# Reading a minibinder interface through its mutations

The target is a peptidase inhibitor family I36 protein from Actinoplanes campanulatus, or possibly one domain of it. The binder has 73 residues. Every structure and binding outcome here is a computer prediction, with no assay behind it.

Target sequence: MAAVVGVSSPAFAIHQPDPFSCSWNRTFGSGDFLWLKILQTNPSAPWTPLCFVDAGSAWDLNVRSVVGLHTGNNAGIIGSDTVLWAFPKWHDDFTNYGTVRHLTIYS

Starting binder: QPPKAVRMSYEEYKRIRRDVFAEMGLDESAYRSYVDPDGGPPSPYLAPPDTPKGREAAREVDERLRRYLEANQ

The two are predicted to dock like this:
């Protein structure tokens, strides 16, 4: 009988892909990345993505001007100065989160 | 459209995290810091140590946040 191997932990894999990988995934990817939508002042590009990938927790983030969320194939918890919300996979919105402080992605 | 969000202040979030740290004997100096990728001054974020204790702390913080959501729905 095979032993149960590899209980996933949300603790430490989460990271921010570089901007090129983030843009590529947004356009052509399979939905593995979550991104925060960061408000810009340029009307030609009113927001840009900040991507996260893999399970884990990021505590005490300081991502300002977040005006939306795209979760892709990721569920977890997002927390800002005013909002705590357990997000489902495949969610996309334009909600004003303000300054995001916490992000957990479950395995 | 997002489901109903629960209000939680940054101060309440920090208290939850501090409580977990204290109960597990962790202190903030053990956590890794990350540079804010949007190009401003470093705006570190904490990641629990990649150790069994750090992973347990991350799970406990998450559990308390979920309970907070349930209690305030």
């Amino acid at each position: 009988m095979a032993a149960v191997v590899g209980v996933s932990s949300p603790a430490f894999a989460i990271h921010q892909p570089d901007p090129f990988s983030c843009s590529w995934n947004r356009t052509f990817g399979s939905g593995d990345f979550l991104w925060l939508k960061i408000l810009q002042t340029n009307p030609s590009a009113p927001w840009t993505p900040l991507c996260f990938v893999d399970a884990g927790s990021a505590w005490d983030l300081n991502v300002r001007s977040v005006v939306g969320l795209h979760t892709g194939n990721n569920a977890g918890i997002i927390g800002s100065d005013t909002v705590l919300w357990a997000f489902p996979k495949w969610h996309d919105d334009f909600t004003n989160y303000g300054t995001v402080r916490h992000l957990t992605i479950y395995s | 459209q997002p489901p109903k969000a629960v209000r939680m202040s940054y101060e309440e979030y920090k208290r939850i995290r501090r409580d977990v740290f204290a109960e597990m004997g962790l202190d903030e100096s053990a956590y890794r810091s990350y540079v804010d990728p949007d190009g401003g001054p470093p705006s570190p974020y904490l990641a629990p140590p990649d150790t069994p204790k750090g992973r347990e702390a991350a799970r406990e913080v998450d559990e308390r946040l979920r309970r907070y959501l349930e209690a305030n729905q």

The binder meets the target with two helices and two stretches of loop. Its N-terminal loop runs along the target strand spanning Val83 to Ala86, with Val6 hydrogen bonded to the target's Leu84, backbone to backbone. Binder Leu46, in the loop between the helices, pairs in the same way with the target's Trp59.

From the first helix, Tyr10 and Arg17 engage the target's Asp60, and Tyr13 hydrogen bonds to its His102. From the second, Leu65 and Leu69 rest against the target's Leu84. Each new design is built on the best design so far and compared with it.

## 1. Gly54 to Met

The binder bearing Gly54 to Met is predicted to stick far less well than the starting design. Gly54, in the second helix, has no consistent contact with the target, yet with methionine the model cannot settle on a bound arrangement. The contacts do not explain this, though the binder's own fold may have little room here.

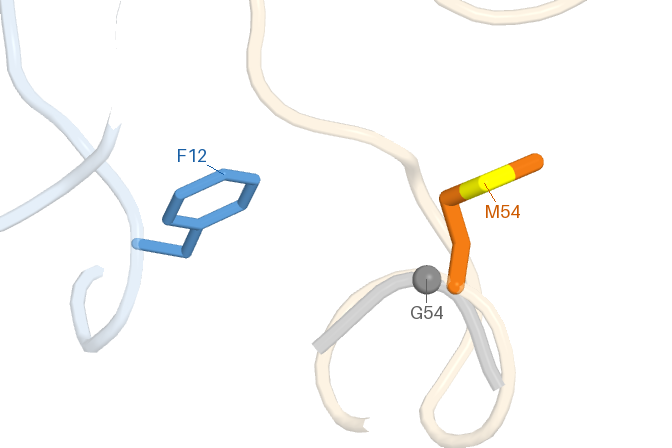
Binder Gly54 to Met near target Phe12, with the old residue in gray, the new in orange and the target in blue. Dashes in these pictures mark polar contacts in a single prediction; the description keeps to bonds found in a majority of the models.

## 2. Pro48 to Phe

For Pro48 to Phe, the model expects binding to fall steeply. The loop proline lies against the target's Trp59, while the phenylalanine version has no reliable placement. Proline is compact and stiffens the backbone, and a large aromatic side chain may spoil both the fit and the loop's shape.

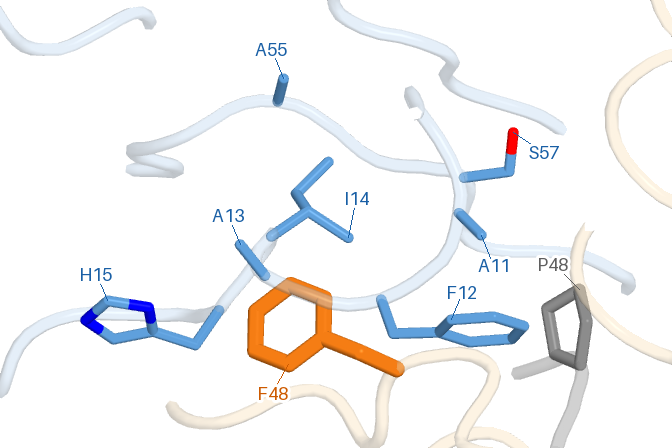
Pro48 to Phe, overlaid on the earlier design's pose, with target Ala11 to His15, Ala55 and Ser57.

## 3. Tyr45 to Ala

Tyr45 to Ala is predicted to strongly disfavor complex formation. This loop tyrosine touches the target's Gln16, Ala58 and Leu61. With only a methyl group left, the model finds no convincing complex, which suggests that the ring helps anchor the loop.

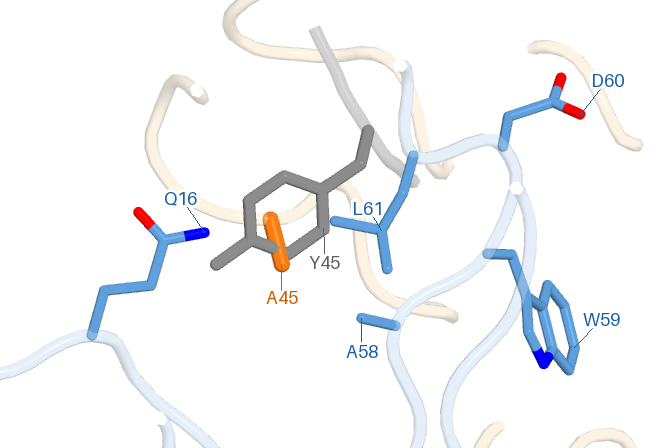
Tyr45 to Ala, overlaid on the earlier design's pose, with target Gln16 and Ala58 to Leu61.

## 4. Pro49 to Met

With Pro49 to Met, the binder is predicted to hold on much more weakly. Pro49 makes no lasting target contact, but replacing it leaves the binder's position uncertain. Its role may be indirect, shaping the loop that presents Leu46 and Pro48 to the target's Trp59.

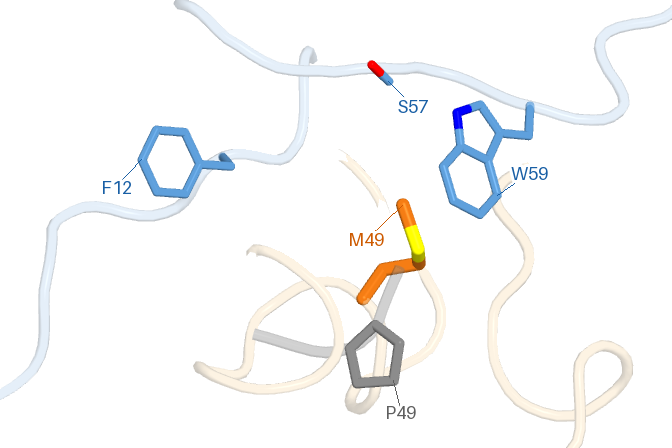
Pro49 to Met, with target Phe12, Ser57 and Trp59.

## 5. Met8 to Ile

For Met8 to Ile, the model expects binding to rise. Both side chains contact the target's Leu84 from the N-terminal loop. Elsewhere, binder Val6 now nestles against Leu84 and Pro48 reaches the target's Ser57. Isoleucine is compact and branched and favors an extended backbone, which may suit a segment lying along a strand. Ile8 is carried forward.

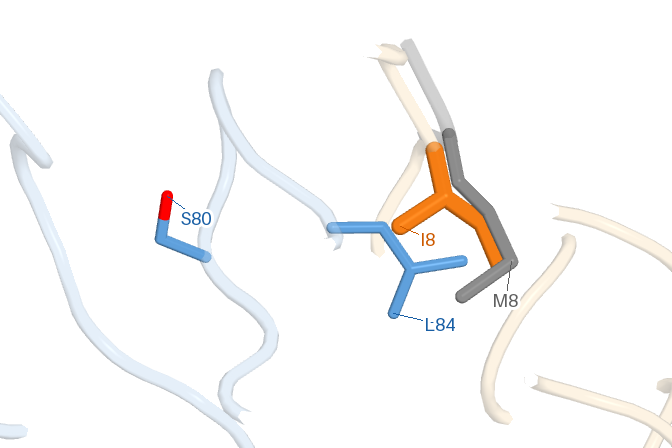
Met8 to Ile, with target Ser80 and Leu84.

## 6. Leu69 to Asp

Leu69 to Asp likely disfavors complex formation, and by a wide predicted margin. Leucine, late in the second helix, covers the target's Leu84, Trp85 and Ala86, while aspartate makes no dependable contact. Binder Asp62 also loses the target's Tyr106 and moves against Ile77. A short, charged side chain probably cannot stand in for a hydrocarbon on this nonpolar patch.

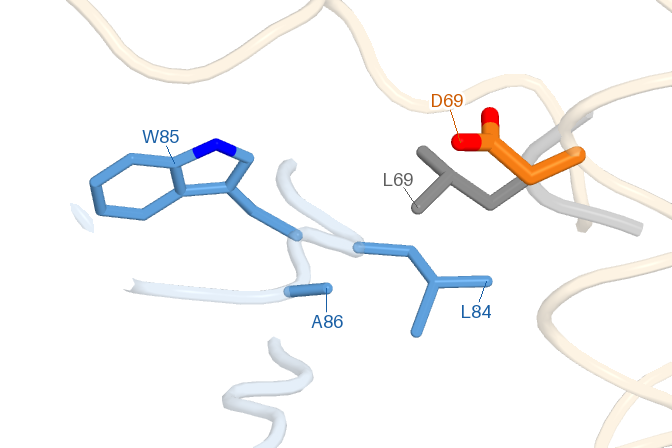
Leu69 to Asp, with target Leu84, Trp85 and Ala86.

## 7. Arg7 to Gln and Leu69 to Phe

The binder bearing Arg7 to Gln and Leu69 to Phe is predicted to stick far worse than the best design so far. Arg7 only grazes the target's Thr82, whereas Leu69 lies across its strand, and the double mutant yields no trustworthy complex. Phenylalanine may be too bulky, but its effect cannot be separated from the loss of arginine.

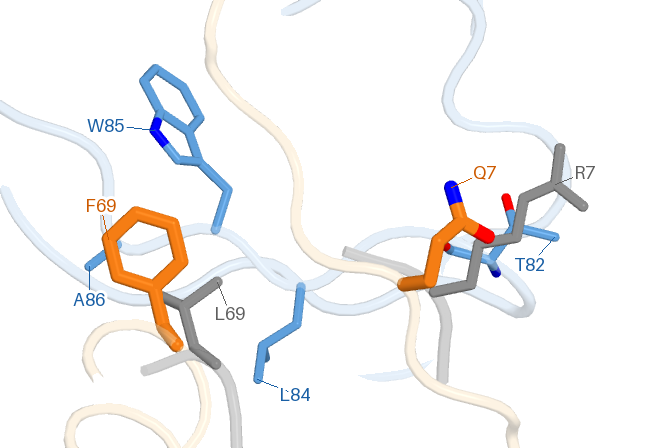
Arg7 to Gln and Leu69 to Phe, with target Thr82, Leu84, Trp85 and Ala86.

## 8. Val6 to Ala and Leu69 to Ile

For Val6 to Ala with Leu69 to Ile, the model expects stronger binding. Ala6 keeps the backbone bond to the target's Leu84 but gives up valine's side-chain contact, and Ile69 touches the same residues as leucine did.

Binder Asp62 trades its hydrogen bond to the target's Tyr106 for one to Thr104 and meets Ile77. Binder Pro42 gains the target's Gln16, while Val61 loses Trp59. The binder may be seated slightly differently, though neither mutation can be credited alone. Both are kept.

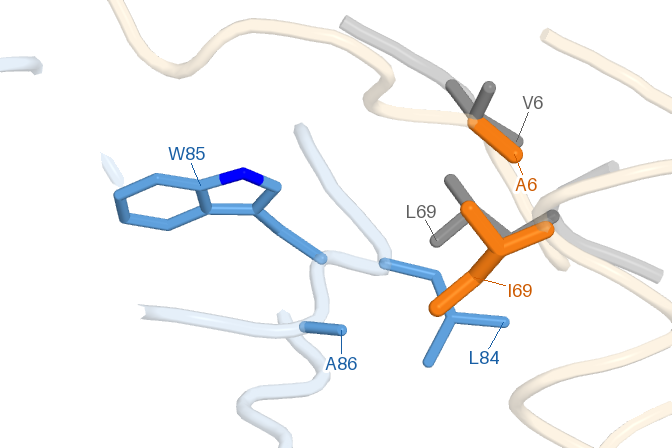
Val6 to Ala and Leu69 to Ile, with target Leu84, Trp85 and Ala86.

## 9. Arg66 to Leu

Arg66 to Leu is predicted to favor complex formation. The arginine, in the second helix, only skims the target's Ile77 and Tyr106, whereas leucine settles onto Ile77. A nonpolar partner plausibly suits that isoleucine better than a long, charged one. Binder Val61 also regains the target's Trp59, while Ile69 loses Ala86. Leu66 joins the best design so far.

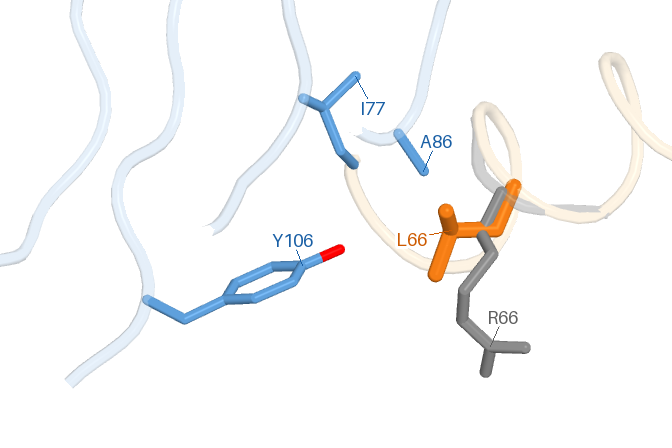
Arg66 to Leu, with target Ile77, Ala86 and Tyr106.

## 10. Tyr10 to Lys

Carrying Tyr10 to Lys, the binder is predicted to grip far less tightly. Tyr10, in the first helix, hydrogen bonds to the target's Asp60 and leans on both Asp60 and Arg101. Lysine might seem a natural partner for aspartate, but it loses Asp60 and puts its positive charge beside Arg101. Repulsion and the missing bond probably both contribute.

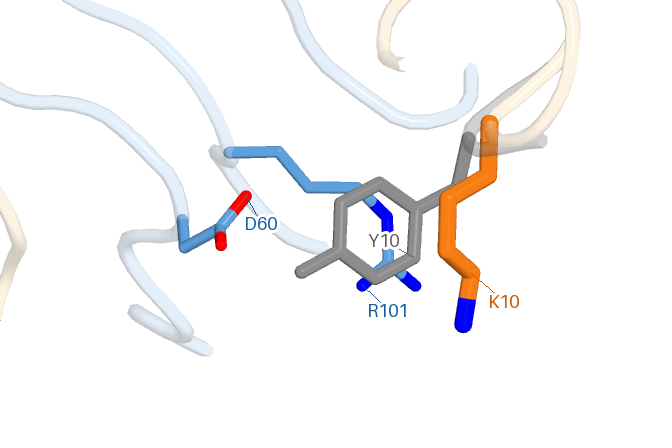
Tyr10 to Lys, with target Asp60 and Arg101.

## 11. Pro41 to Gln

For Pro41 to Gln, the model expects binding to hold about steady. The loop proline just brushes the target's Gln16, and glutamine finds no regular partner. Binder Tyr13 gains a hydrogen bond to the backbone of the target's Asp60, while Tyr10 and Pro42 lose some packing. The position seems peripheral, and proline stays.

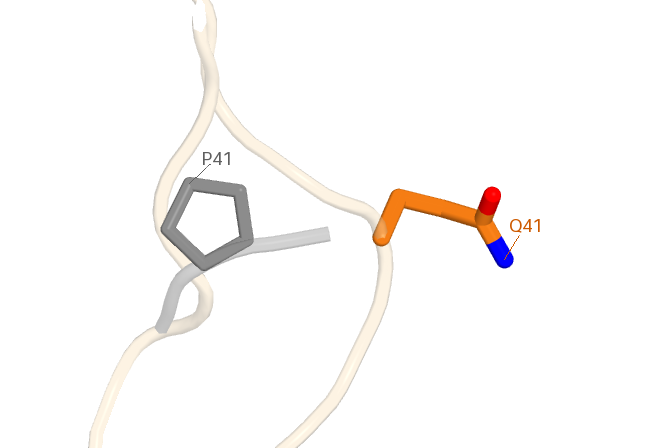
Pro41 to Gln, with the old binder overlaid on the new pose and no target residue near enough to draw.

## 12. Lys4 to Gly and Ser9 to Thr

Lys4 to Gly with Ser9 to Thr likely leaves complex formation about the same, by the model's estimate. Position 4 is marginal to the target's Trp85 either way, and Thr9 makes a glancing contact with its Asp81 that serine lacks. Binder Ile8 gains a backbone bond to the target's Thr82, while Pro3 loses its packing against Trp85. These shifts may cancel, and neither mutation is kept.

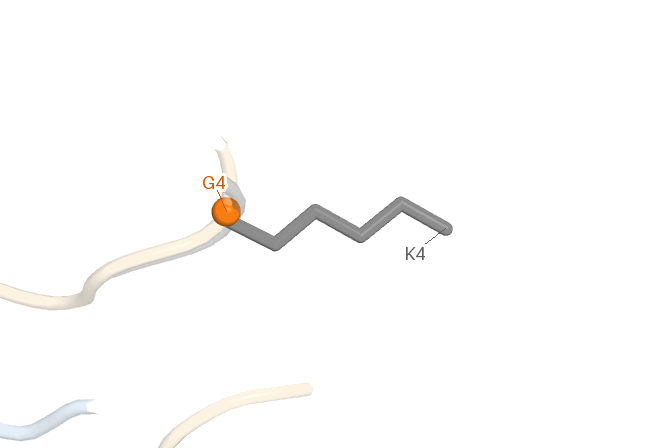
Lys4 to Gly, with no target residue near enough to draw.

## 13. Leu46 to Met

The binder bearing Leu46 to Met is predicted to stick about as well as the best design so far. Methionine preserves the backbone bond to the target's Trp59 and the contacts with Trp59 and Asp60, although binder Tyr10 loses its packing against Asp60. Either medium-sized nonpolar side chain appears to serve. Leucine remains.

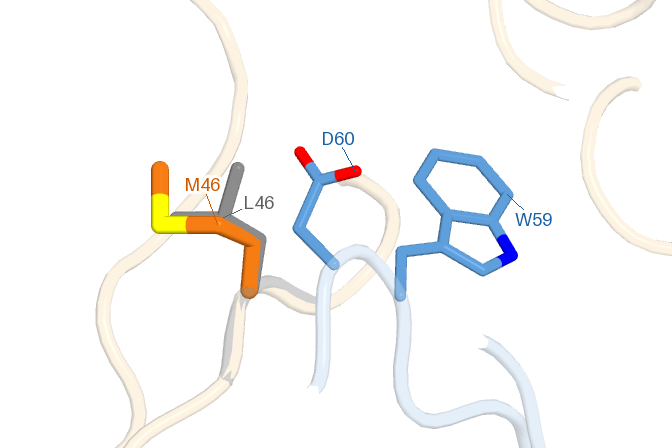
Leu46 to Met, with target Trp59 and Asp60.

## 14. Leu65 to Val

For Leu65 to Val, the model expects a large drop in binding. Leu65 reaches from the second helix to the target's Ile77, Leu84 and His102, and with valine no clear docking emerges. Valine is shorter and less comfortable in a helix, so it may fail to bridge these residues despite being nonpolar.

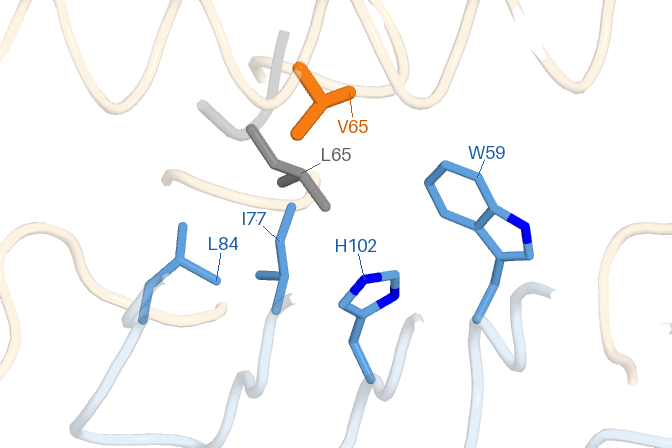
Leu65 to Val, with target Trp59, Ile77, Leu84 and His102.

## 15. Tyr45 to Leu

Tyr45 to Leu is predicted to disfavor complex formation. In the best design so far, the tyrosine hydrogen bonds to the backbone of the target's Ile14 and rests against Ala58 and Leu61. Leucine touches Gln16 and Leu61 but loses the bond and Ala58, and binder Pro42 and Ser43 let go of Gln16. Together with the alanine result, this suggests that nonpolar bulk replaces only part of what the ring and hydroxyl provide. Tyrosine stays.

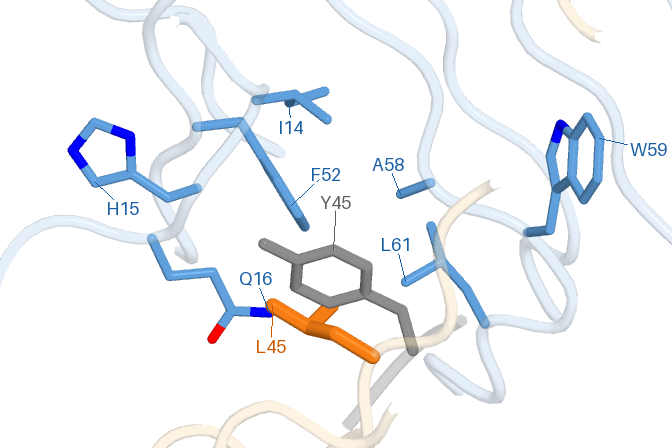
Tyr45 to Leu, with target Ile14 to Gln16, Phe52, Ala58, Trp59 and Leu61.

## 16. Ala6 to Trp

With Ala6 to Trp, the binder is predicted to cling far less well. Tryptophan spreads over the target from Ser80 to Leu84, but the backbone bond to Leu84 disappears. Binder Pro3 and Ala5 also lose their respective hydrogen bond and packing with the target's Trp85. The large ring appears to pry the loop out of alignment, costing more than its new contacts return.

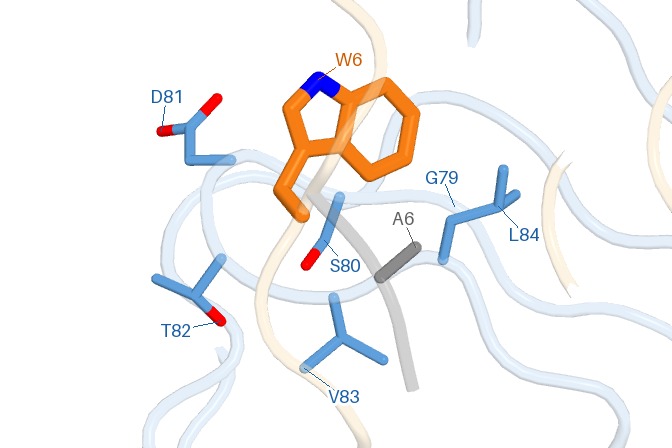
Ala6 to Trp, with target Gly79 to Leu84.

## 17. Tyr68 to Met

For Tyr68 to Met, the model expects binding to fall. Both residues reach the target's Leu84 from the second helix. Binder Ile69 regains the target's Ala86, but Pro3 loses its bond to Trp85, Ala5 loses its contact there, and Pro42 leaves Gln16. The tyrosine ring may help brace the N-terminal loop, and it is retained.

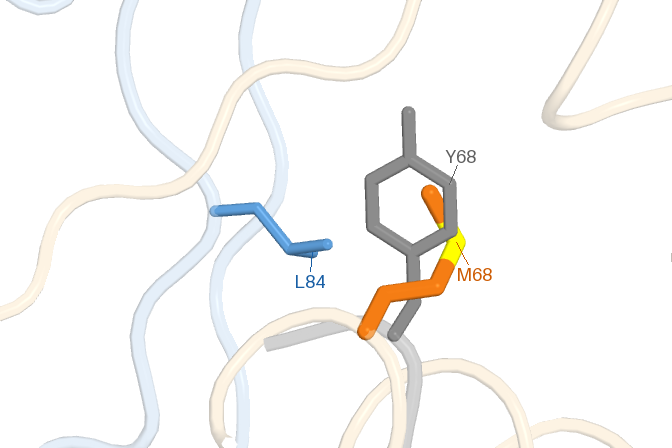
Tyr68 to Met, with target Leu84.

## 18. Ile8 to Trp

Ile8 to Trp is predicted to weigh heavily against complex formation. Tryptophan keeps contact with the target's Leu84, adds Val83 and hydrogen bonds to the backbone of Ser80. Despite this and gains by binder Tyr13 and Ile69, Pro2 comes away from the target's Trp85, Thr95 and Tyr97. Given the order of isoleucine, methionine and tryptophan, a compact side chain seems best for keeping this loop seated.

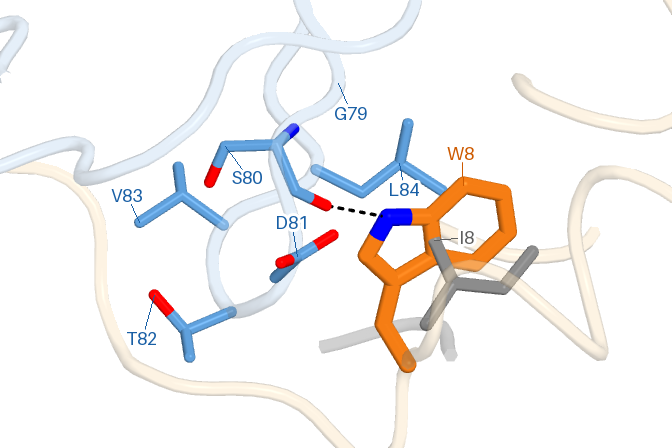
Ile8 to Trp, with target Gly79 to Leu84.

## 19. Ser43 to Ala

The binder bearing Ser43 to Ala is predicted to stick about as well as before. This loop residue hydrogen bonds to the target's Gln16 through its backbone, and alanine does the same, so the hydroxyl appears dispensable. With no clear gain, serine stays.

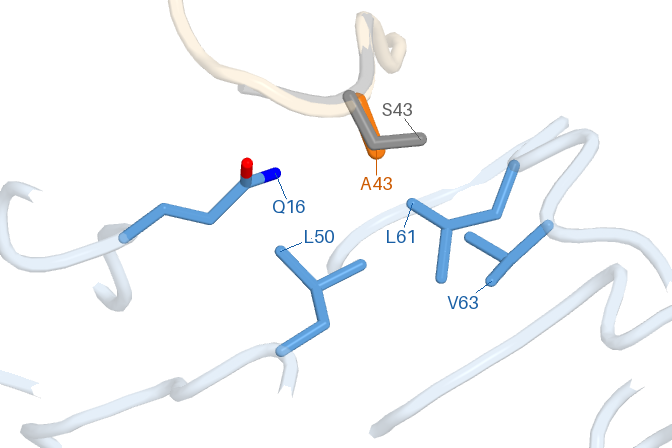
Ser43 to Ala, with target Gln16, Leu50, Leu61 and Val63.

## What this target wants

The best design overall is design 9, which carries Val6 to Ala, Met8 to Ile, Arg66 to Leu and Leu69 to Ile. It is predicted to bind far better than the start, and the model is confident about its interface.

Final binder: QPPKAARISYEEYKRIRRDVFAEMGLDESAYRSYVDPDGGPPSPYLAPPDTPKGREAAREVDERLLRYIEANQ

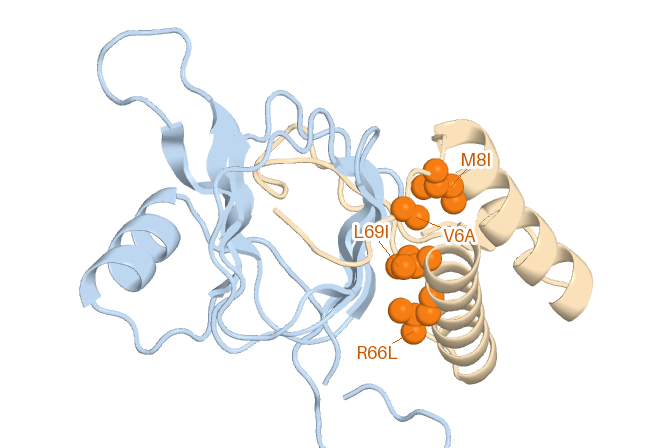
The final complex, with the target in pale blue, the binder in pale orange and the side chains that differ from the start as orange spheres.

The predictions favor well-fitted nonpolar side chains over the target's Ile77, Leu84 and Trp85. On the binder, that means isoleucine at 8, leucine at 65 and 66, tyrosine at 68, and isoleucine or leucine at 69. A small residue at 6 preserves the backbone pairing with Leu84, while Pro2, Pro3 and Ala5 lie against Trp85.

Around the target's Trp59 and Asp60, they favor a loop with Tyr45, leucine or methionine at 46, and prolines at 48 and 49. Binder Tyr10 supplies an uncharged hydrogen-bond donor between the target's Asp60 and Arg101. Tyr13, Arg17, Phe21, Tyr31, Val61 and Asp62 also contribute modelled contacts, though none was mutated. Positions 4, 9, 41 and 43 tolerate the changes tried.

The predictions argue against tryptophan at 6 or 8, positive charge at 10, aspartate at 69 and smaller side chains at 45 or 65. They also favor leaving Gly54 alone: like Pro49, it appears to matter without steadily touching the target.